A tryptophan, the only one in the target chain, sat in the mostly helical site that a 90-residue minibinder occupied on a TIGR02301 family protein from Alphaproteobacteria. All structures and changes in binding described here came from prediction, not experiment.

Target sequence: MRVHTAAMAVGCLLMAAPAAHAQDAKPYDEQLMRLSEILGAVHYLRELCLANDGQRWRDHMRTLIDAETASAQRKARITRSFNQGYRSYSRTYTTCTPSAQTAIERFMIEAVELTDALVEKAP

Starting binder: QEEKKKMVKEAMERAEKFLQKILKKIIKKLKKRRKNKKKGGGKDDEEEKEMFFKFILIFIKKQFMVQLILQRMKRKKKKKKKKKKKKKKK

That tryptophan, W57, lay among nonpolar target residues such as L39, M108 and A111. The binder laid its second helix along the site, while E16 on its first helix paired with target R56. Each mutant was made from the current lead, initially the starting binder, and compared with it. Replacements always refer to the binder.

## Mutant 1: K61Y, F64L

K61Y with F64L was inferior by the score. Binder K61 had formed a salt bridge with target D116 and lain against V112 and T115; tyrosine kept only V112. Leucine at 64 stayed against target W57 but traded L39 and V42 for V112. Losing the charge pair was a plausible cost, though the two replacements were not separated.

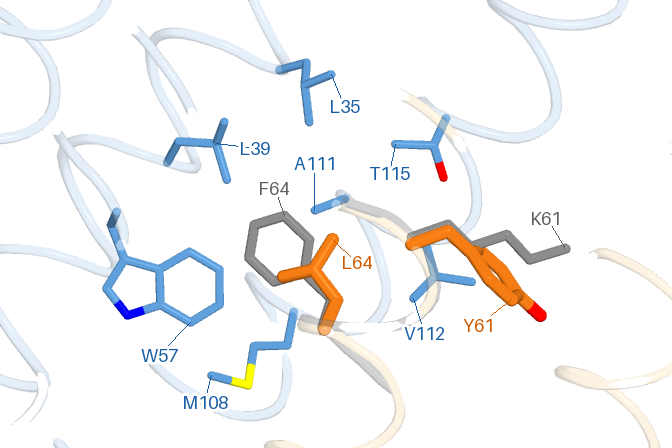
F64L and K61Y near target W57, M108, V112 and T115, with old side chains gray, new ones orange and target residues blue. In every panel, a dashed line is a polar contact in that particular model; the text goes by what most predictions agree on, which may be fewer bonds.

## Mutant 2: F64Y, Q71Y

The score rated F64Y plus Q71Y far inferior, and the binder could not be placed reliably. Binder F64 had sat among target L39, V42 and W57, where an added hydroxyl might lack a partner. Binder Q71 had hydrogen-bonded to target R46 and the Q101 backbone, an arrangement a bulky ring would probably struggle to reproduce.

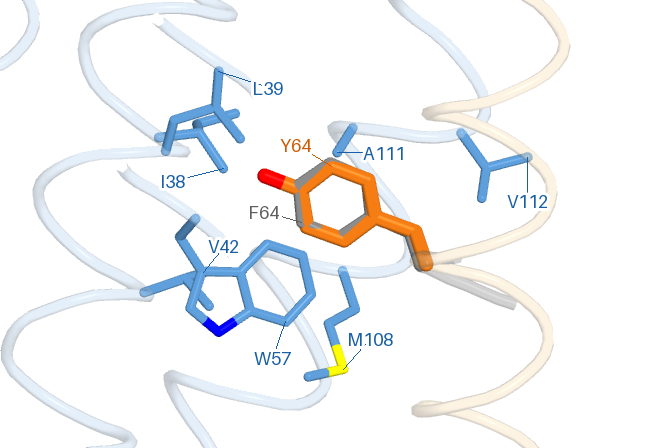
F64Y among target L39, V42, W57 and M108.

## Mutant 3: L57S, R75T

Combining L57S and R75T gave a far inferior score. Binder L57 had rested on target L64, L118 and V119, whereas the small serine only grazed T115 and V119. Threonine at 75 lost arginine's salt bridge to target E105 and its hydrogen bonds to Q101, T102 and the P98 backbone. The binder shifted, perhaps because two distant anchors had loosened together.

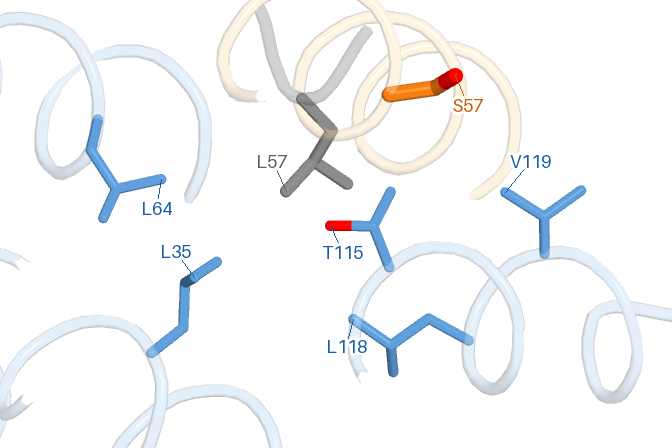
L57S beside target L64, T115, L118 and V119.

## Mutant 4: L57Y, F64K

L57Y with F64K proved far inferior by the score, leaving no dependable model of the complex. Both original side chains had faced nonpolar surfaces. Burying a lysine's charge beside target W57 would be expected to cost energy, and tyrosine may have crowded target L118 and V119.

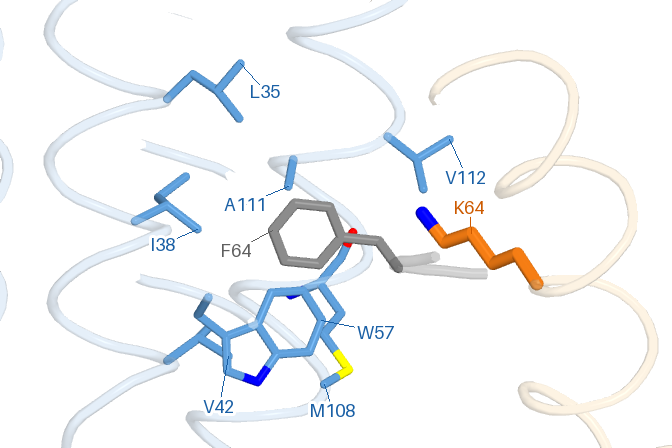
F64K, overlaid on the earlier design's pose, near target V42, W57 and M108.

## Mutant 5: F53M, I56L, L57Q, R75A

Together, F53M, I56L, L57Q and R75A were inferior by the score. The ring of binder F53 had spanned target Y28, L64, A67, E68 and A122; methionine reached just Y28 and L118. The binder moved, with position 56 leaving target T63 and L64 for L35 and T115, and glutamine at 57 meeting target T115 and V119. Alanine kept none of the polar contacts of binder R75. No single cause could be picked out.

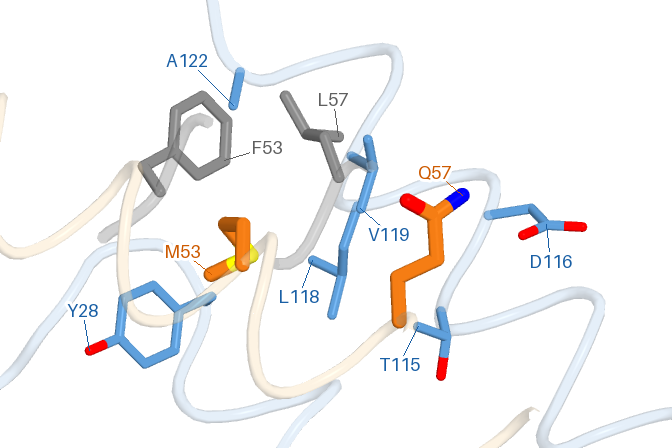
F53M and L57Q near target Y28, T115, L118 and V119, with the old binder overlaid on the new pose.

## Mutant 6: Q20M, K54R, I60F, R75H

A far inferior score followed Q20M, K54R, I60F and R75H, and the binder's placement became uncertain. Binder Q20 had been peripheral, but K54 had hydrogen-bonded to the target backbone at A122 and P123, and I60 had fitted against target H60 and L64. Phenylalanine may have been too large there, and histidine too short to stand in for arginine at 75.

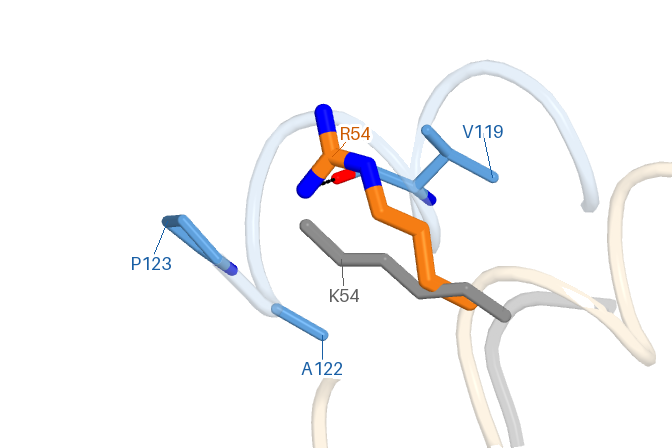
K54R beside target V119, A122 and P123.

## Mutant 7: K49S, E50Q, F52A, L57T

K49S, E50Q, F52A and L57T were superior by the score, and all four passed into the current lead. Serine at 49 hydrogen-bonded to the backbone of target A67, glutamine at 50 stayed on target P123, and threonine at 57 met target T115, L118 and V119. Alanine at 52 largely let go of target A67, while the first helix gained contacts: binder I27 with target D66 and A67, and binder K31 with D66. Removing the ring may have made room for that helix, although F52A was never tested alone.

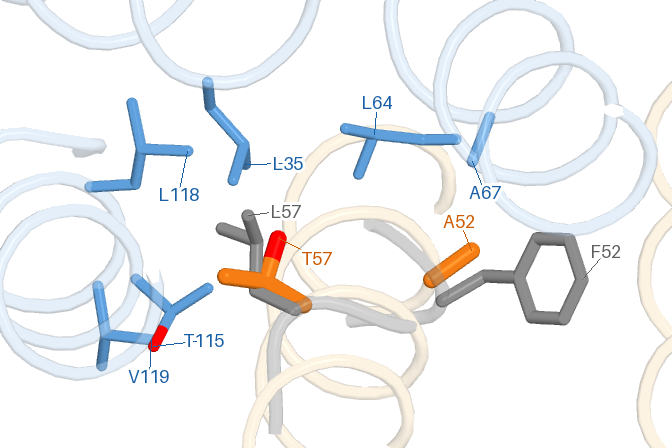
L57T and F52A with target A67, T115, L118 and V119.

## Mutant 8: F64K, L68Q

Against the new lead, F64K with L68Q was far inferior by the score. No trustworthy pose emerged. Binder F64 and L68 had both covered target M108, with L68 also reaching I109, so charged and polar substitutes probably suited this greasy patch poorly.

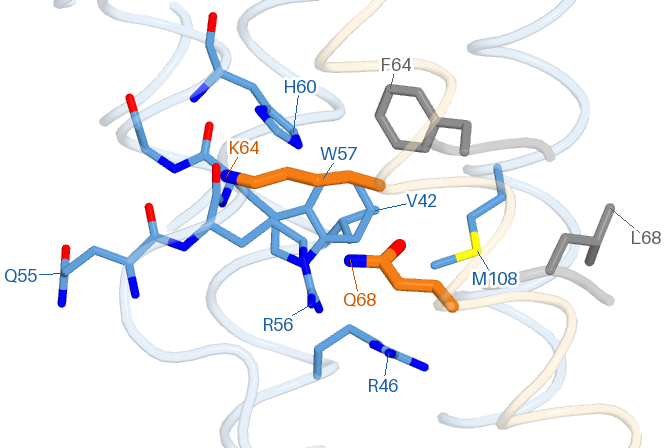
F64K and L68Q, overlaid on the earlier design's pose, with target R46, W57, H60 and M108.

## Mutant 9: E16D, L23F, K31R, L68V

The score judged E16D, L23F, K31R and L68V inferior. The shorter aspartate lost the salt bridge to target R56, while arginine preserved the one to target D66 and phenylalanine merely brushed target T63. Valine no longer reached target E105, and nearby binder Q71 lost target R46, I104 and E105. Reduced reach at 16 or 68 was a likely explanation.

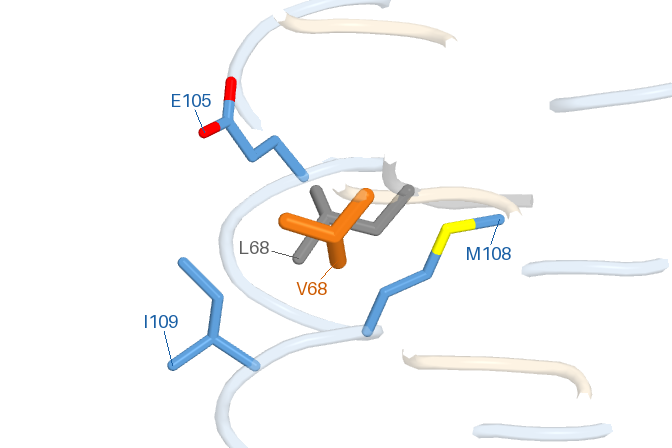
L68V beside target E105, M108 and I109.

## Mutant 10: L23I, F64L

L23I with F64L earned a superior score, and both were carried forward. Isoleucine made only a glancing contact with target T63. Leucine at 64 kept target W57, M108 and A111, exchanging L39 and V42 for V112. A few contacts elsewhere disappeared, so the contacts did not readily explain the gain. Evidently 64 did not require a ring, which cast suspicion on K61Y in the first mutant, although the backgrounds differed.

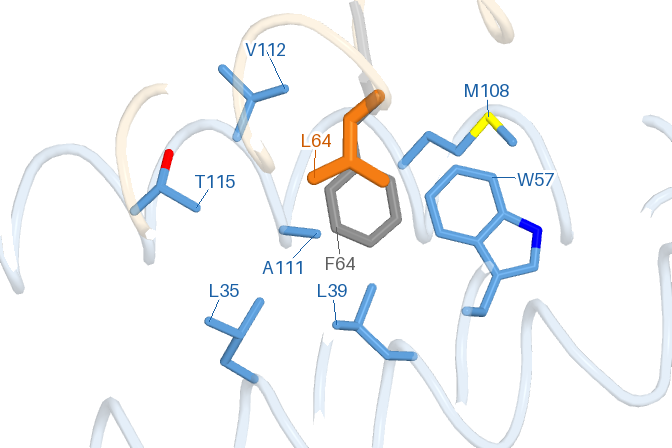
F64L among target W57, M108, A111 and V112.

## Mutant 11: I27L, R34L, T57S, L64A

With I27L, R34L, T57S and L64A, the design was far inferior by the score. Position 27 lost its seat on target D66 and A67, and leucine at 34 could not supply arginine's hydrogen bonds to their backbone. Alanine at 64 retained only target M108, presumably leaving the space beside W57 underfilled. The binder shifted, and a new hydrogen bond from its S57 to target D116 did not compensate.

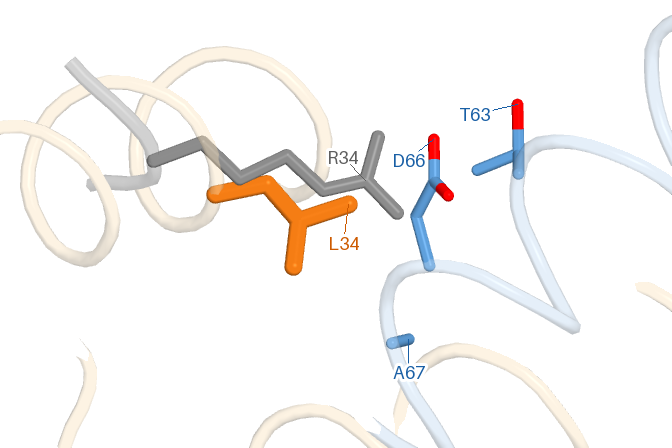
R34L near target T63, D66 and A67, with the old binder overlaid on the new pose.

## Mutant 12: F53V, K54V, I60Y, M65L

F53V, K54V, I60Y and M65L scored as far inferior, with no convincing bound arrangement. Valine probably could not cover the broad surface between target Y28 and A122 as binder F53 had, and its side chain could not make the hydrogen bonds of binder K54. Tyrosine at 60 may have crowded target H60 and L64. Binder M65 had hardly engaged the target.

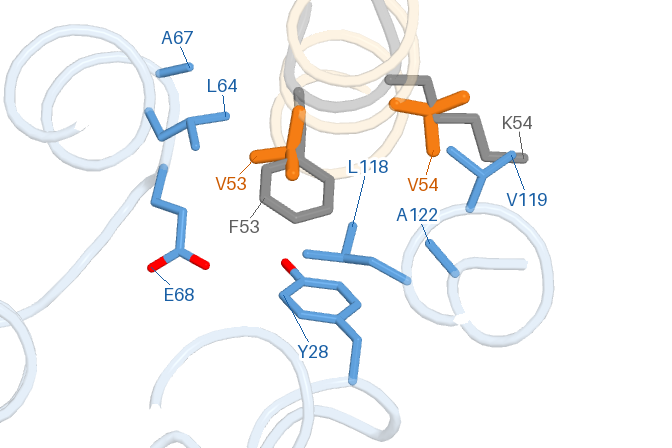
F53V and K54V with target Y28, L64, V119 and A122.

## Mutant 13: I27F, G41A, K62R, L68I

By the score, I27F, G41A, K62R and L68I made a far inferior mutant. Binder positions 41 and 62 had no lasting target contact before or after, and isoleucine at 68 traded target E105 for I109. Phenylalanine at 27 lost target A67, while binder K31 lost its salt bridge to target D66 and binder R34 its hydrogen bond to A67. The ring may have unseated the first helix.

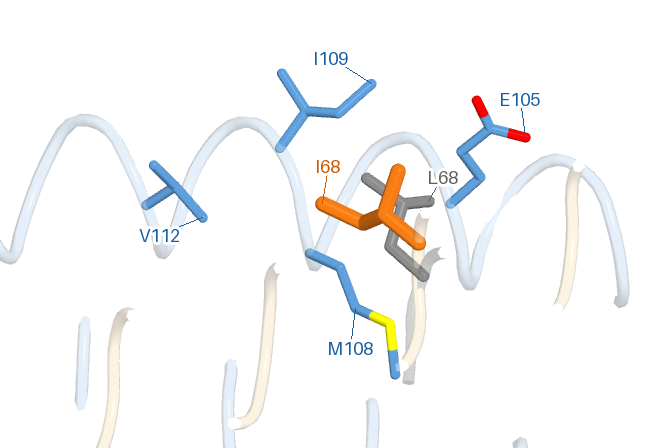
L68I beside target E105, M108, I109 and V112.

## Mutant 14: E16M, I56E, F59R, L64F

The set E16M, I56E, F59R and L64F was far inferior by the score, and its pose could not be settled. Methionine removed the charge that had paired with target R56. The two new charges fell where binder I56 had covered target T63 and L64, and binder F59 target H60. These seemed likelier causes than phenylalanine at 64, which earlier leads had accommodated.

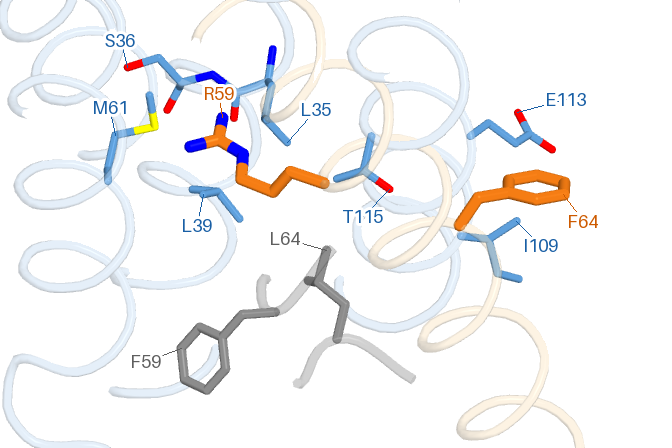
L64F and F59R, overlaid on the earlier design's pose, with target L35, L39, M61 and I109.

## Mutant 15: I27F, T57L

Pairing I27F with T57L produced a far inferior score. Leucine kept threonine's partners and added target L64. Phenylalanine again lost target A67, and binder K31 and R34 again gave up their respective bonds to target D66 and A67. Binder R34 also came near the like-charged target K75. The repeated pattern pointed toward I27F.

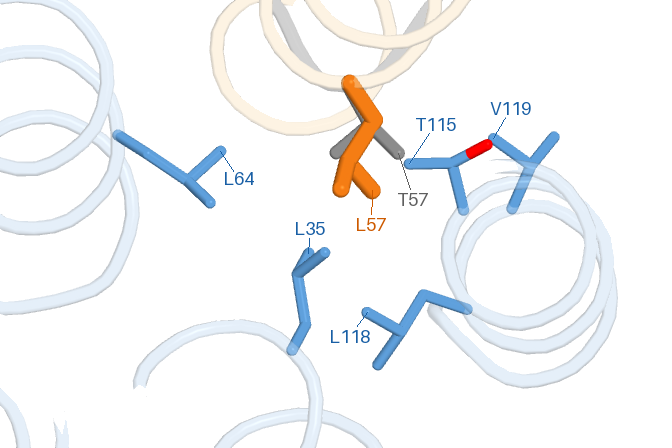
T57L among target L64, T115, L118 and V119.

## Mutant 16: K32E, T57L

K32E with T57L was about level by the score, so the current lead stood. Binder position 32 had no stable target contact with either charge, and leucine at 57 made the same contacts as in the previous mutant. Leucine thus appeared tolerated, strengthening the case against I27F and suggesting that L57T had not driven the gain in mutant 7.

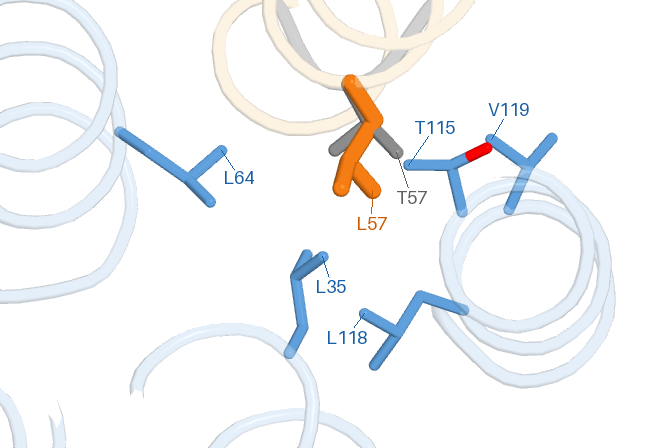
T57L with target L35, L64, T115, L118 and V119.

## The final design and what the predictions favored

Mutant 10 was the best overall, far superior to the start by the score and with a confidently predicted interface. It carried L23I, K49S, E50Q, F52A, L57T and F64L.

Final binder: QEEKKKMVKEAMERAEKFLQKIIKKIIKKLKKRRKNKKKGGGKDDEEESQMAFKFITIFIKKQLMVQLILQRMKRKKKKKKKKKKKKKKK

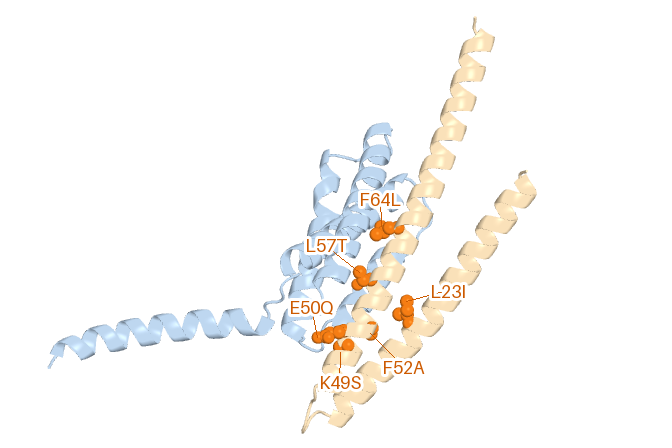
The whole final complex, with the target pale blue, the binder pale orange and side chains that differ from the start as orange spheres.

Because replacements came in groups, the preferences at single positions remained inferences. The predictions favored a largely nonpolar face on the binder's second helix: a broad ring at 53, aliphatic side chains at 56 and 60, phenylalanine at 59, threonine or leucine at 57, and leucines at 64 and 68 over the target's W57 and M108 patch. Around that face they favored long polar side chains, with binder K54 reaching the target's terminal backbone, K61 target D116, Q71 target R46, and R75 target E105.

They also favored an engaged first helix, with binder I27, K31 and R34 on target D66 and A67, probably helped by a small residue at 52, and binder E16 paired with target R56. The features to avoid, as far as the predictions went, were aromatic bulk at 27 or 60, charge at 56, 59 or 64, very small side chains at 57 or 64, and replacements that shortened or neutralized the residues forming salt bridges.